Scientist: The target is bacterial 50S ribosomal protein L17: MRHRRRYKKLRRYSEHRLSMLRTLFKNILNSPKLEIVTTLARAKALVNYSSKYITFAKKAAKIKELLNNAPEEEKNKLKTQLVNFSRKMYSVLRDRKMVKALIDLGVVLNSAKKGESGSVGGYFKIYKLGFRRGDAAPVALVKLVS

The starting minibinder is: EMSQEEKMDAMADLLNSGKYSYEEIKAYMDAIGFDFEGYLIDMGAEDEESREKLISVFGMTEEQIDALFAAQ

The two are predicted to dock like this:
Amino acid sequence: MRHRRRYKKLRRYSEHRLSMLRTLFKNILNSPKLEIVTTLARAKALVNYSSKYITFAKKAAKIKELLNNAPEEEKNKLKTQLVNFSRKMYSVLRDRKMVKALIDLGVVLNSAKKGESGSVGGYFKIYKLGFRRGDAAPVALVKLVS
Amino acid sequence: EMSQEEKMDAMADLLNSGKYSYEEIKAYMDAIGFDFEGYLIDMGAEDEESREKLISVFGMTEEQIDALFAAQ
């Protein structure tokens, strides 16, 4: 019951917030430098939201690597796992080219051994971009570290 | 009339597009009434990392940065 009430209230905010976070995630992946400028609050939310999809990409990239040399009896299981991770990424990105690009990023991150400690947010760096003297909300540069 | 938050969002959109030079962004921000030079002075004066972002994020040259701080 407690989770159900919290879910209903957060679902309203979560729908609008999730839409914004999906857009930010797509924008950072489409950026040539893998970086975007946004408010500091949105930057922190983006990191929390997107880190699991980066982990899915790393897992999908590993499965693709294993498929190159897998015995035939294991190929069907690996292909099913790859499809499952790809669908999870597609549910957010809604673009097959972006899913492919995200998996390709997973290959790069695996080679650099990013995220091996299991640290959430280990894929991003947030740089504060100055504060005005009591003016607007702080902005930040969010970079996907590859 | 745009709020300060709306002006900051416009700045972020221009930067994220990757299509505009520093001078073009400055011209737009000036036109909507944002104190862009004041913002950049404050950011660049905060620390060396923030000053470097004037180049890497806003596309300023060293000459433009020097002129910015020389203008008081």

All structures and outcomes here are computed, not measured.

What does changing the binder's Tyr39 to Met do?

Colleague: It is predicted to be harmless, with no real gain, so Tyr39 stays. Neither version docks convincingly, leaving no reliable contacts to compare in helix 3.

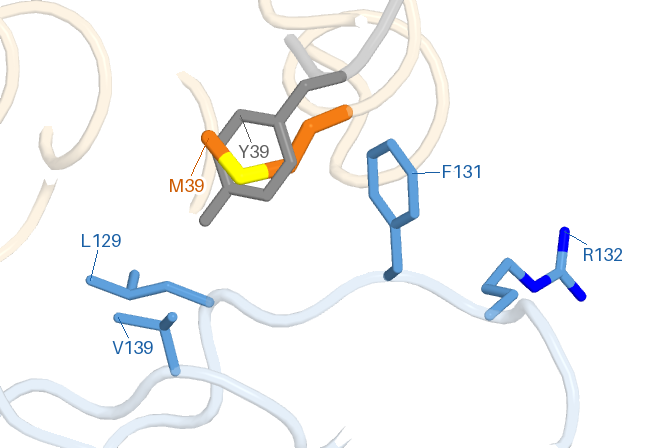
Tyr39 to Met near target Leu129, Phe131, Arg132 and Val139, with the old side chain gray, the new one orange and target residues blue. In every panel, a dashed line is a polar contact in that particular model; only those that persist from model to model count as bonds in the text.

Scientist: What about Asn16 to Leu, in helix 1?

Colleague: That is predicted to be harmful, and is dropped. A polar amide becomes a hydrocarbon, but with both placements uncertain, contacts cannot explain the result.

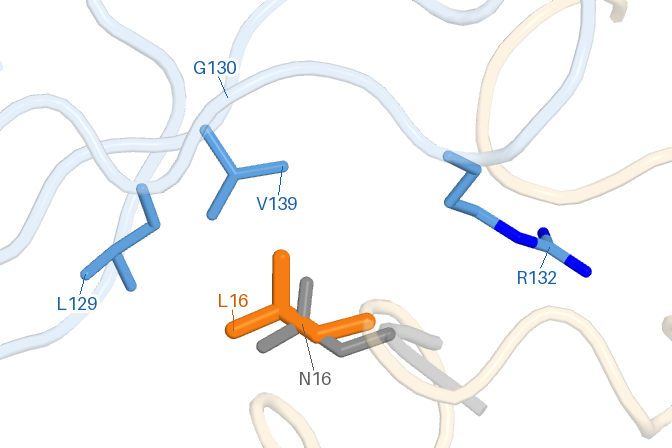
Asn16 to Leu, with the old binder laid onto the new pose, near target Leu129, Gly130, Arg132 and Val139.

Scientist: And Met43 to Ala, in helix 3?

Colleague: The prediction is a destabilized complex, so Met43 remains. Alanine offers less hydrophobic surface, though neither design settles on the target clearly enough to confirm that explanation.

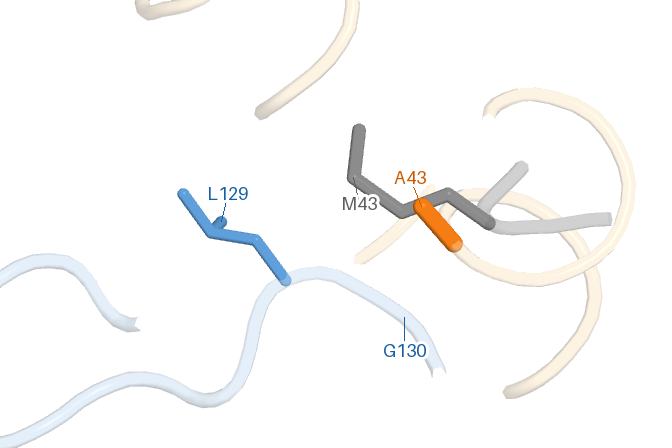
Met43 to Ala near target Leu129 and Gly130.

Scientist: How does Ala12 to Arg fare, in helix 1?

Colleague: It is predicted to be harmful, and the starting design remains the running best. The long, positive side chain brings no dependable docking, so the cause is unclear.

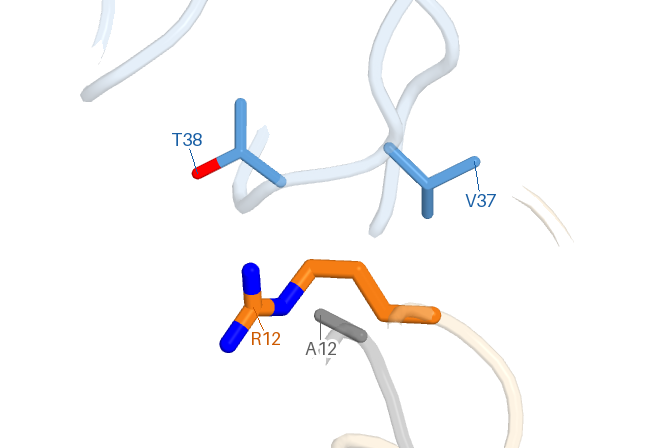
Ala12 to Arg near target Val37 and Thr38.

Scientist: And Ala12 to Ile?

Colleague: This substitution is predicted to stabilize the complex, giving a new running best. The binder now has a well-defined position, with Ile12 against Val37 and Thr38 on a target strand. A branched hydrophobic group probably covers that surface in a way that tiny alanine and charged arginine cannot.

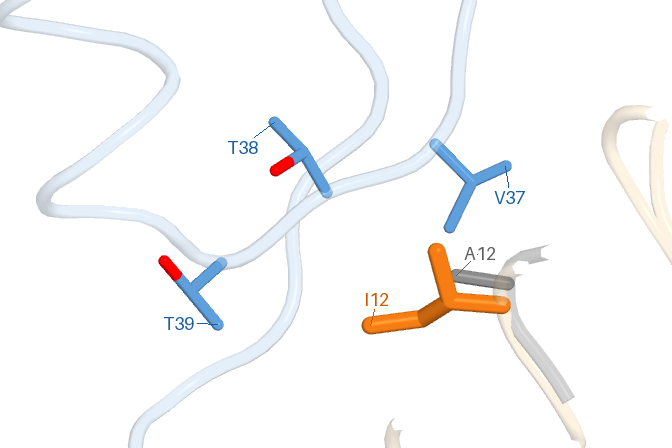
Ala12 to Ile beside target Val37, Thr38 and Thr39.

Scientist: With Ile12 in place, what does Glu49 to Asp do in helix 4?

Colleague: It is predicted to make little difference, so Glu49 stays. Glutamate rests against the target's Tyr127, while the shorter aspartate finds no lasting partner. That contact apparently contributes little.

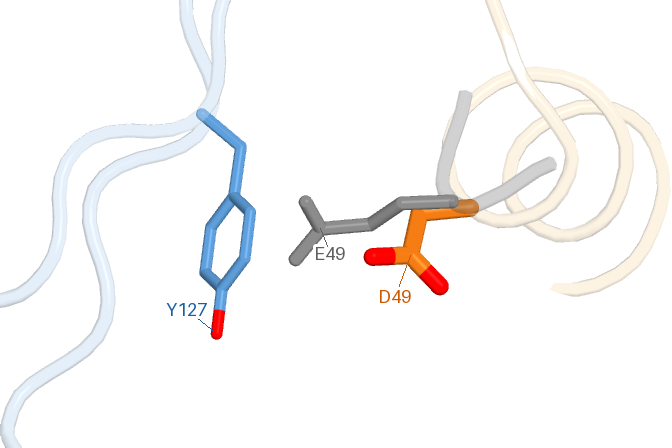
Glu49 to Asp near target Tyr127.

Scientist: What about Met8 to Gln, in helix 1?

Colleague: That is predicted to be helpful and joins the running best. Methionine lies against the target's Arg132 and Val139, whereas glutamine hydrogen-bonds to the backbone of its Ala137. Exposed loop backbone offers polar partners, which may suit an amide better than a hydrophobic chain.

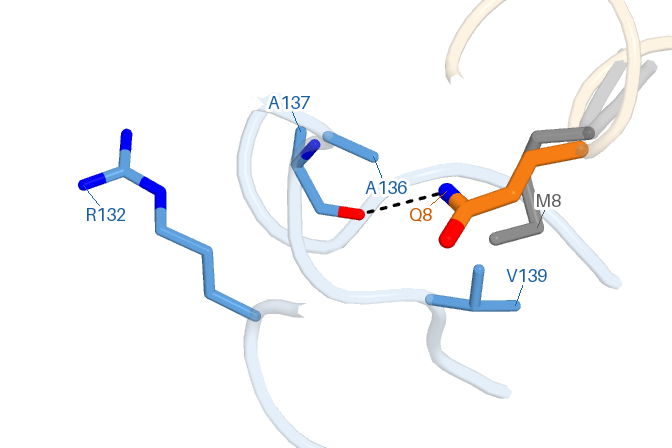
Met8 to Gln among target Arg132, Ala136, Ala137 and Val139.

Scientist: Suppose a design combines Phe34 to Tyr, in a binder loop, with Lys53 to Leu, in helix 4.

Colleague: Together they are predicted to stabilize the complex, and both carry forward. Phe34 has no persistent contact, but Tyr34, with its added hydroxyl, touches and hydrogen-bonds to the target's Asp135. Leu53 keeps lysine's packing on target Tyr127 and Leu129, though not Leu141, and removes a charge from a hydrophobic patch.

Helix 1 also gains contacts with the target's Gly134, Asp135 and Ala136, while binder Glu46 leaves target Phe131. Neither substitution can be credited alone.

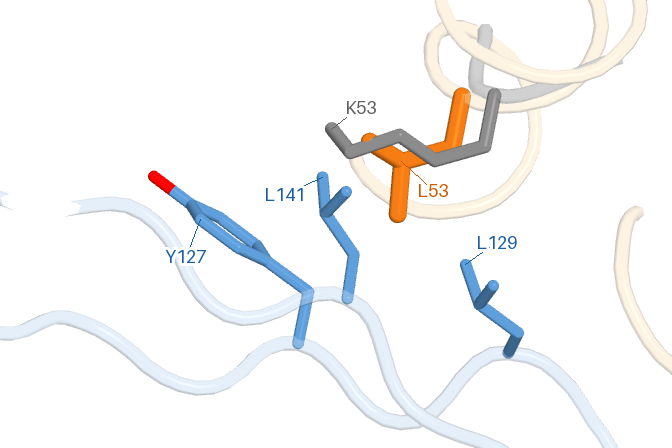
Lys53 to Leu beside target Tyr127, Leu129 and Leu141.

Scientist: What happens with Gln4 to Asn plus Gln8 to Tyr, both in helix 1?

Colleague: The pair is predicted to be very harmful and is discarded. In the running best, Gln4 hydrogen-bonds to the backbone of target Gly134, and Gln8 to that of target Ala136 and Ala137. The variant has no reliable placement. Asparagine may be too short or tyrosine too bulky, but their effects cannot be separated.

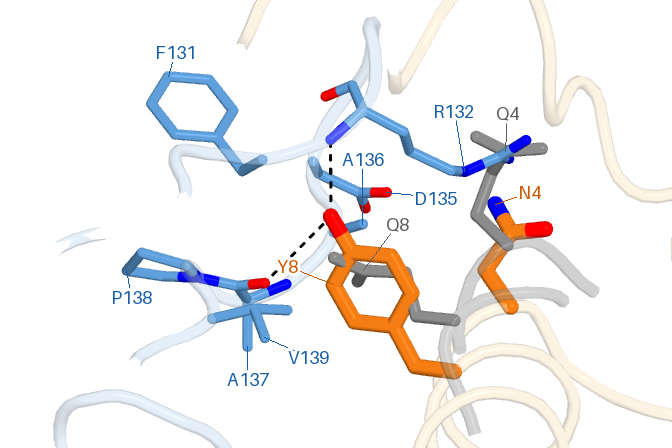
Gln4 to Asn and Gln8 to Tyr near target Arg132, Asp135, Ala136 and Ala137.

Scientist: And Tyr39 to Trp, in helix 3?

Colleague: It is predicted to destabilize the complex severely, so tyrosine stays. Tyr39 lies on the target's Gly130 and Arg132, while tryptophan sits on its Leu129 and Val139. Binder Gln4 loses target Gly134, and binder Gln8 gains target Val139 but loses Asp135 and the hydrogen bond to Ala136. The larger ring may push the binder out of register with that loop.

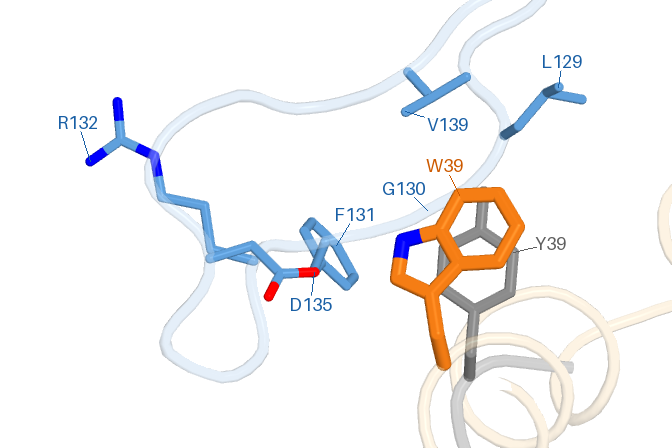
Tyr39 to Trp among target Leu129, Gly130, Arg132 and Val139.

Scientist: What about its neighbor, Gly38 to Glu?

Colleague: The prediction is harmful, and glycine is retained. Gly38 only grazes the target's Arg132. Glutamate makes no stable contact, and binder Asp35 loses its salt bridge to that arginine. The added acid may disturb the existing pairing.

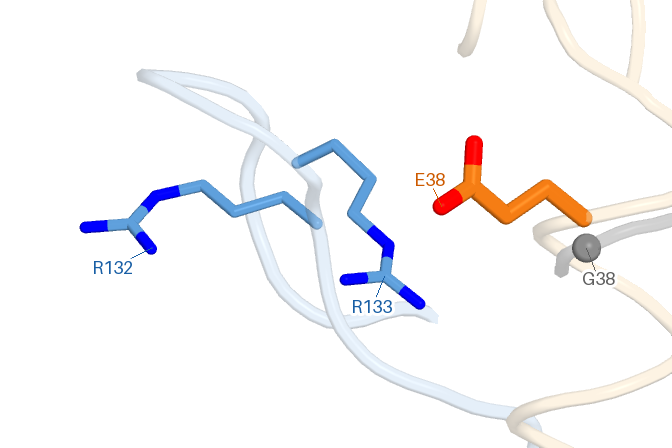
Gly38 to Glu near target Arg132 and Arg133.

Scientist: Back in helix 1, how does Asn16 to Ile fare?

Colleague: It is predicted to be strongly destabilizing and is not kept. Asn16 rests on the target's Val37 and hydrogen-bonds to its backbone, but with isoleucine the docking becomes uncertain. Neither isoleucine nor the earlier leucine can form that side-chain bond, which suggests this strand needs a polar partner.

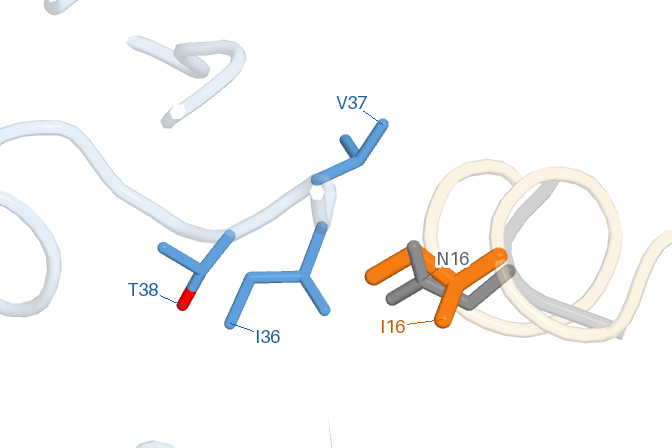
Asn16 to Ile, with the variant laid onto the earlier design's pose, near target Ile36, Val37 and Thr38.

Scientist: And Asp9 to Glu, on the same helix?

Colleague: This is predicted to be helpful, making it the running best. Aspartate just brushes Arg42 on a target helix, whereas glutamate forms a salt bridge with it. The extra methylene probably brings the same charge within reach.

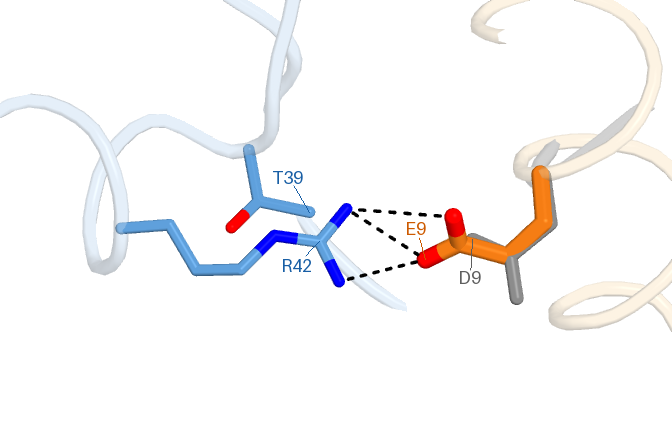
Asp9 to Glu near target Thr39 and Arg42.

Scientist: What does Asp35 to Asn do in the binder's loop?

Colleague: It is predicted to destabilize the complex, so Asp35 stays. The neutral amide loses the salt bridge to target Arg132, suggesting that the charge matters. Binder Tyr39 gains a hydrogen bond to the backbone of target Leu129, but binder Glu5 and Gln8 lose contacts around the target's Asp135 and Ala136.

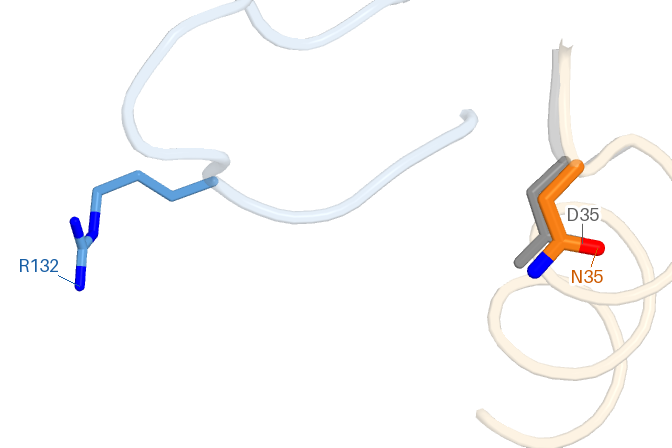
Asp35 to Asn near target Arg132.

Scientist: And Asp42 to Ser, in the binder's helix 3?

Colleague: The substitution is predicted to be helpful and is adopted. It trades a salt bridge with target Arg132 for a hydrogen bond to the backbone of target Phe131. Binder Asp35 now also packs against Arg132, so a second acid may be unnecessary there. The gain comes despite the binder's Met11, Tyr39 and Glu49 losing contacts with the target's Val139, Arg132 and Lys125, respectively.

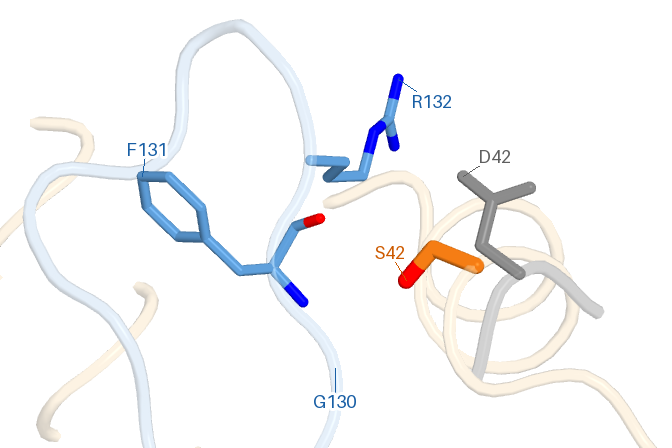
Asp42 to Ser beside target Gly130, Phe131 and Arg132.

Scientist: What about Gln4 to Glu, in helix 1?

Colleague: It is predicted to be harmless but no improvement, so Gln4 stays. Glutamine now only skims the target loop from Gly134 to Ala136. Glutamate forms a salt bridge with target Arg132, which binder Tyr34 and Ser42 also come to touch, but it sits near the negative target Asp135. Binder Asp35 loses its own bridge, and binder Glu5 leaves target Ala136. Gains and losses seem to cancel.

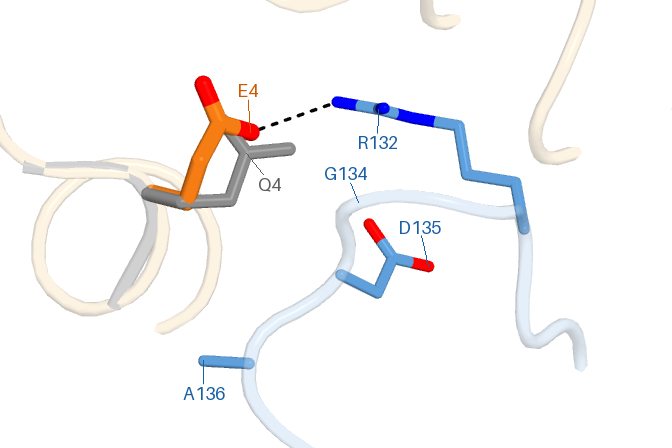
Gln4 to Glu near target Arg132, Gly134, Asp135 and Ala136.

Scientist: Which design is best overall?

Colleague: The one combining Met8 to Gln, Asp9 to Glu, Ala12 to Ile, Phe34 to Tyr, Asp42 to Ser and Lys53 to Leu. It is predicted to form a far more stable complex than the start, with a well-defined interface: EMSQEEKQEAMIDLLNSGKYSYEEIKAYMDAIGYDFEGYLISMGAEDEESRELLISVFGMTEEQIDALFAAQ

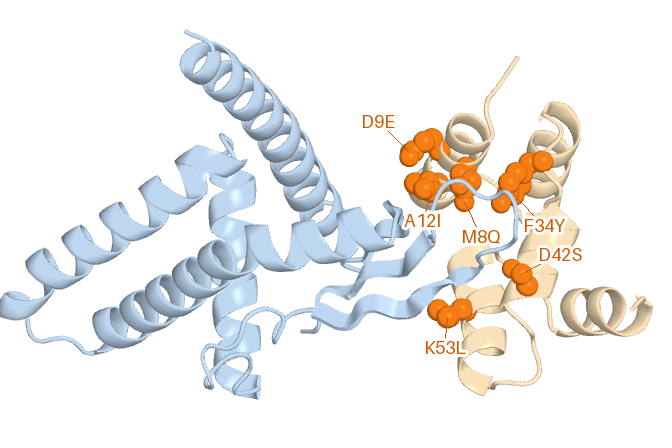
The final complex, with the target pale blue, the binder pale orange and side chains differing from the start as orange spheres.

Scientist: So what does this target want from a binder?

Colleague: The predictions favor hydrophobic side chains on its strands: binder Ile12 on target Val37, Thr38 and Val139, and binder Met43 and Leu53 around target Leu129. Exposed target backbone suits polar partners, with binder Asn16 bonding to Val37, Gln8 to Ala136 and Ala137, Tyr39 to Gly130, and Ser42 to Phe131. Binder Tyr34 also hydrogen-bonds to target Asp135, though its benefit is only seen alongside Leu53.

Acids are favored where they reach a target arginine, as binder Glu9 reaches Arg42 and binder Asp35 reaches Arg132. Further acids around Arg132, at binder positions 4, 38 or 42, bring no predicted advantage. The predictions also argue against hydrophobic replacements for binder Asn16, arginine at 12, tryptophan at 39, alanine at 43 and removing the charge at 35.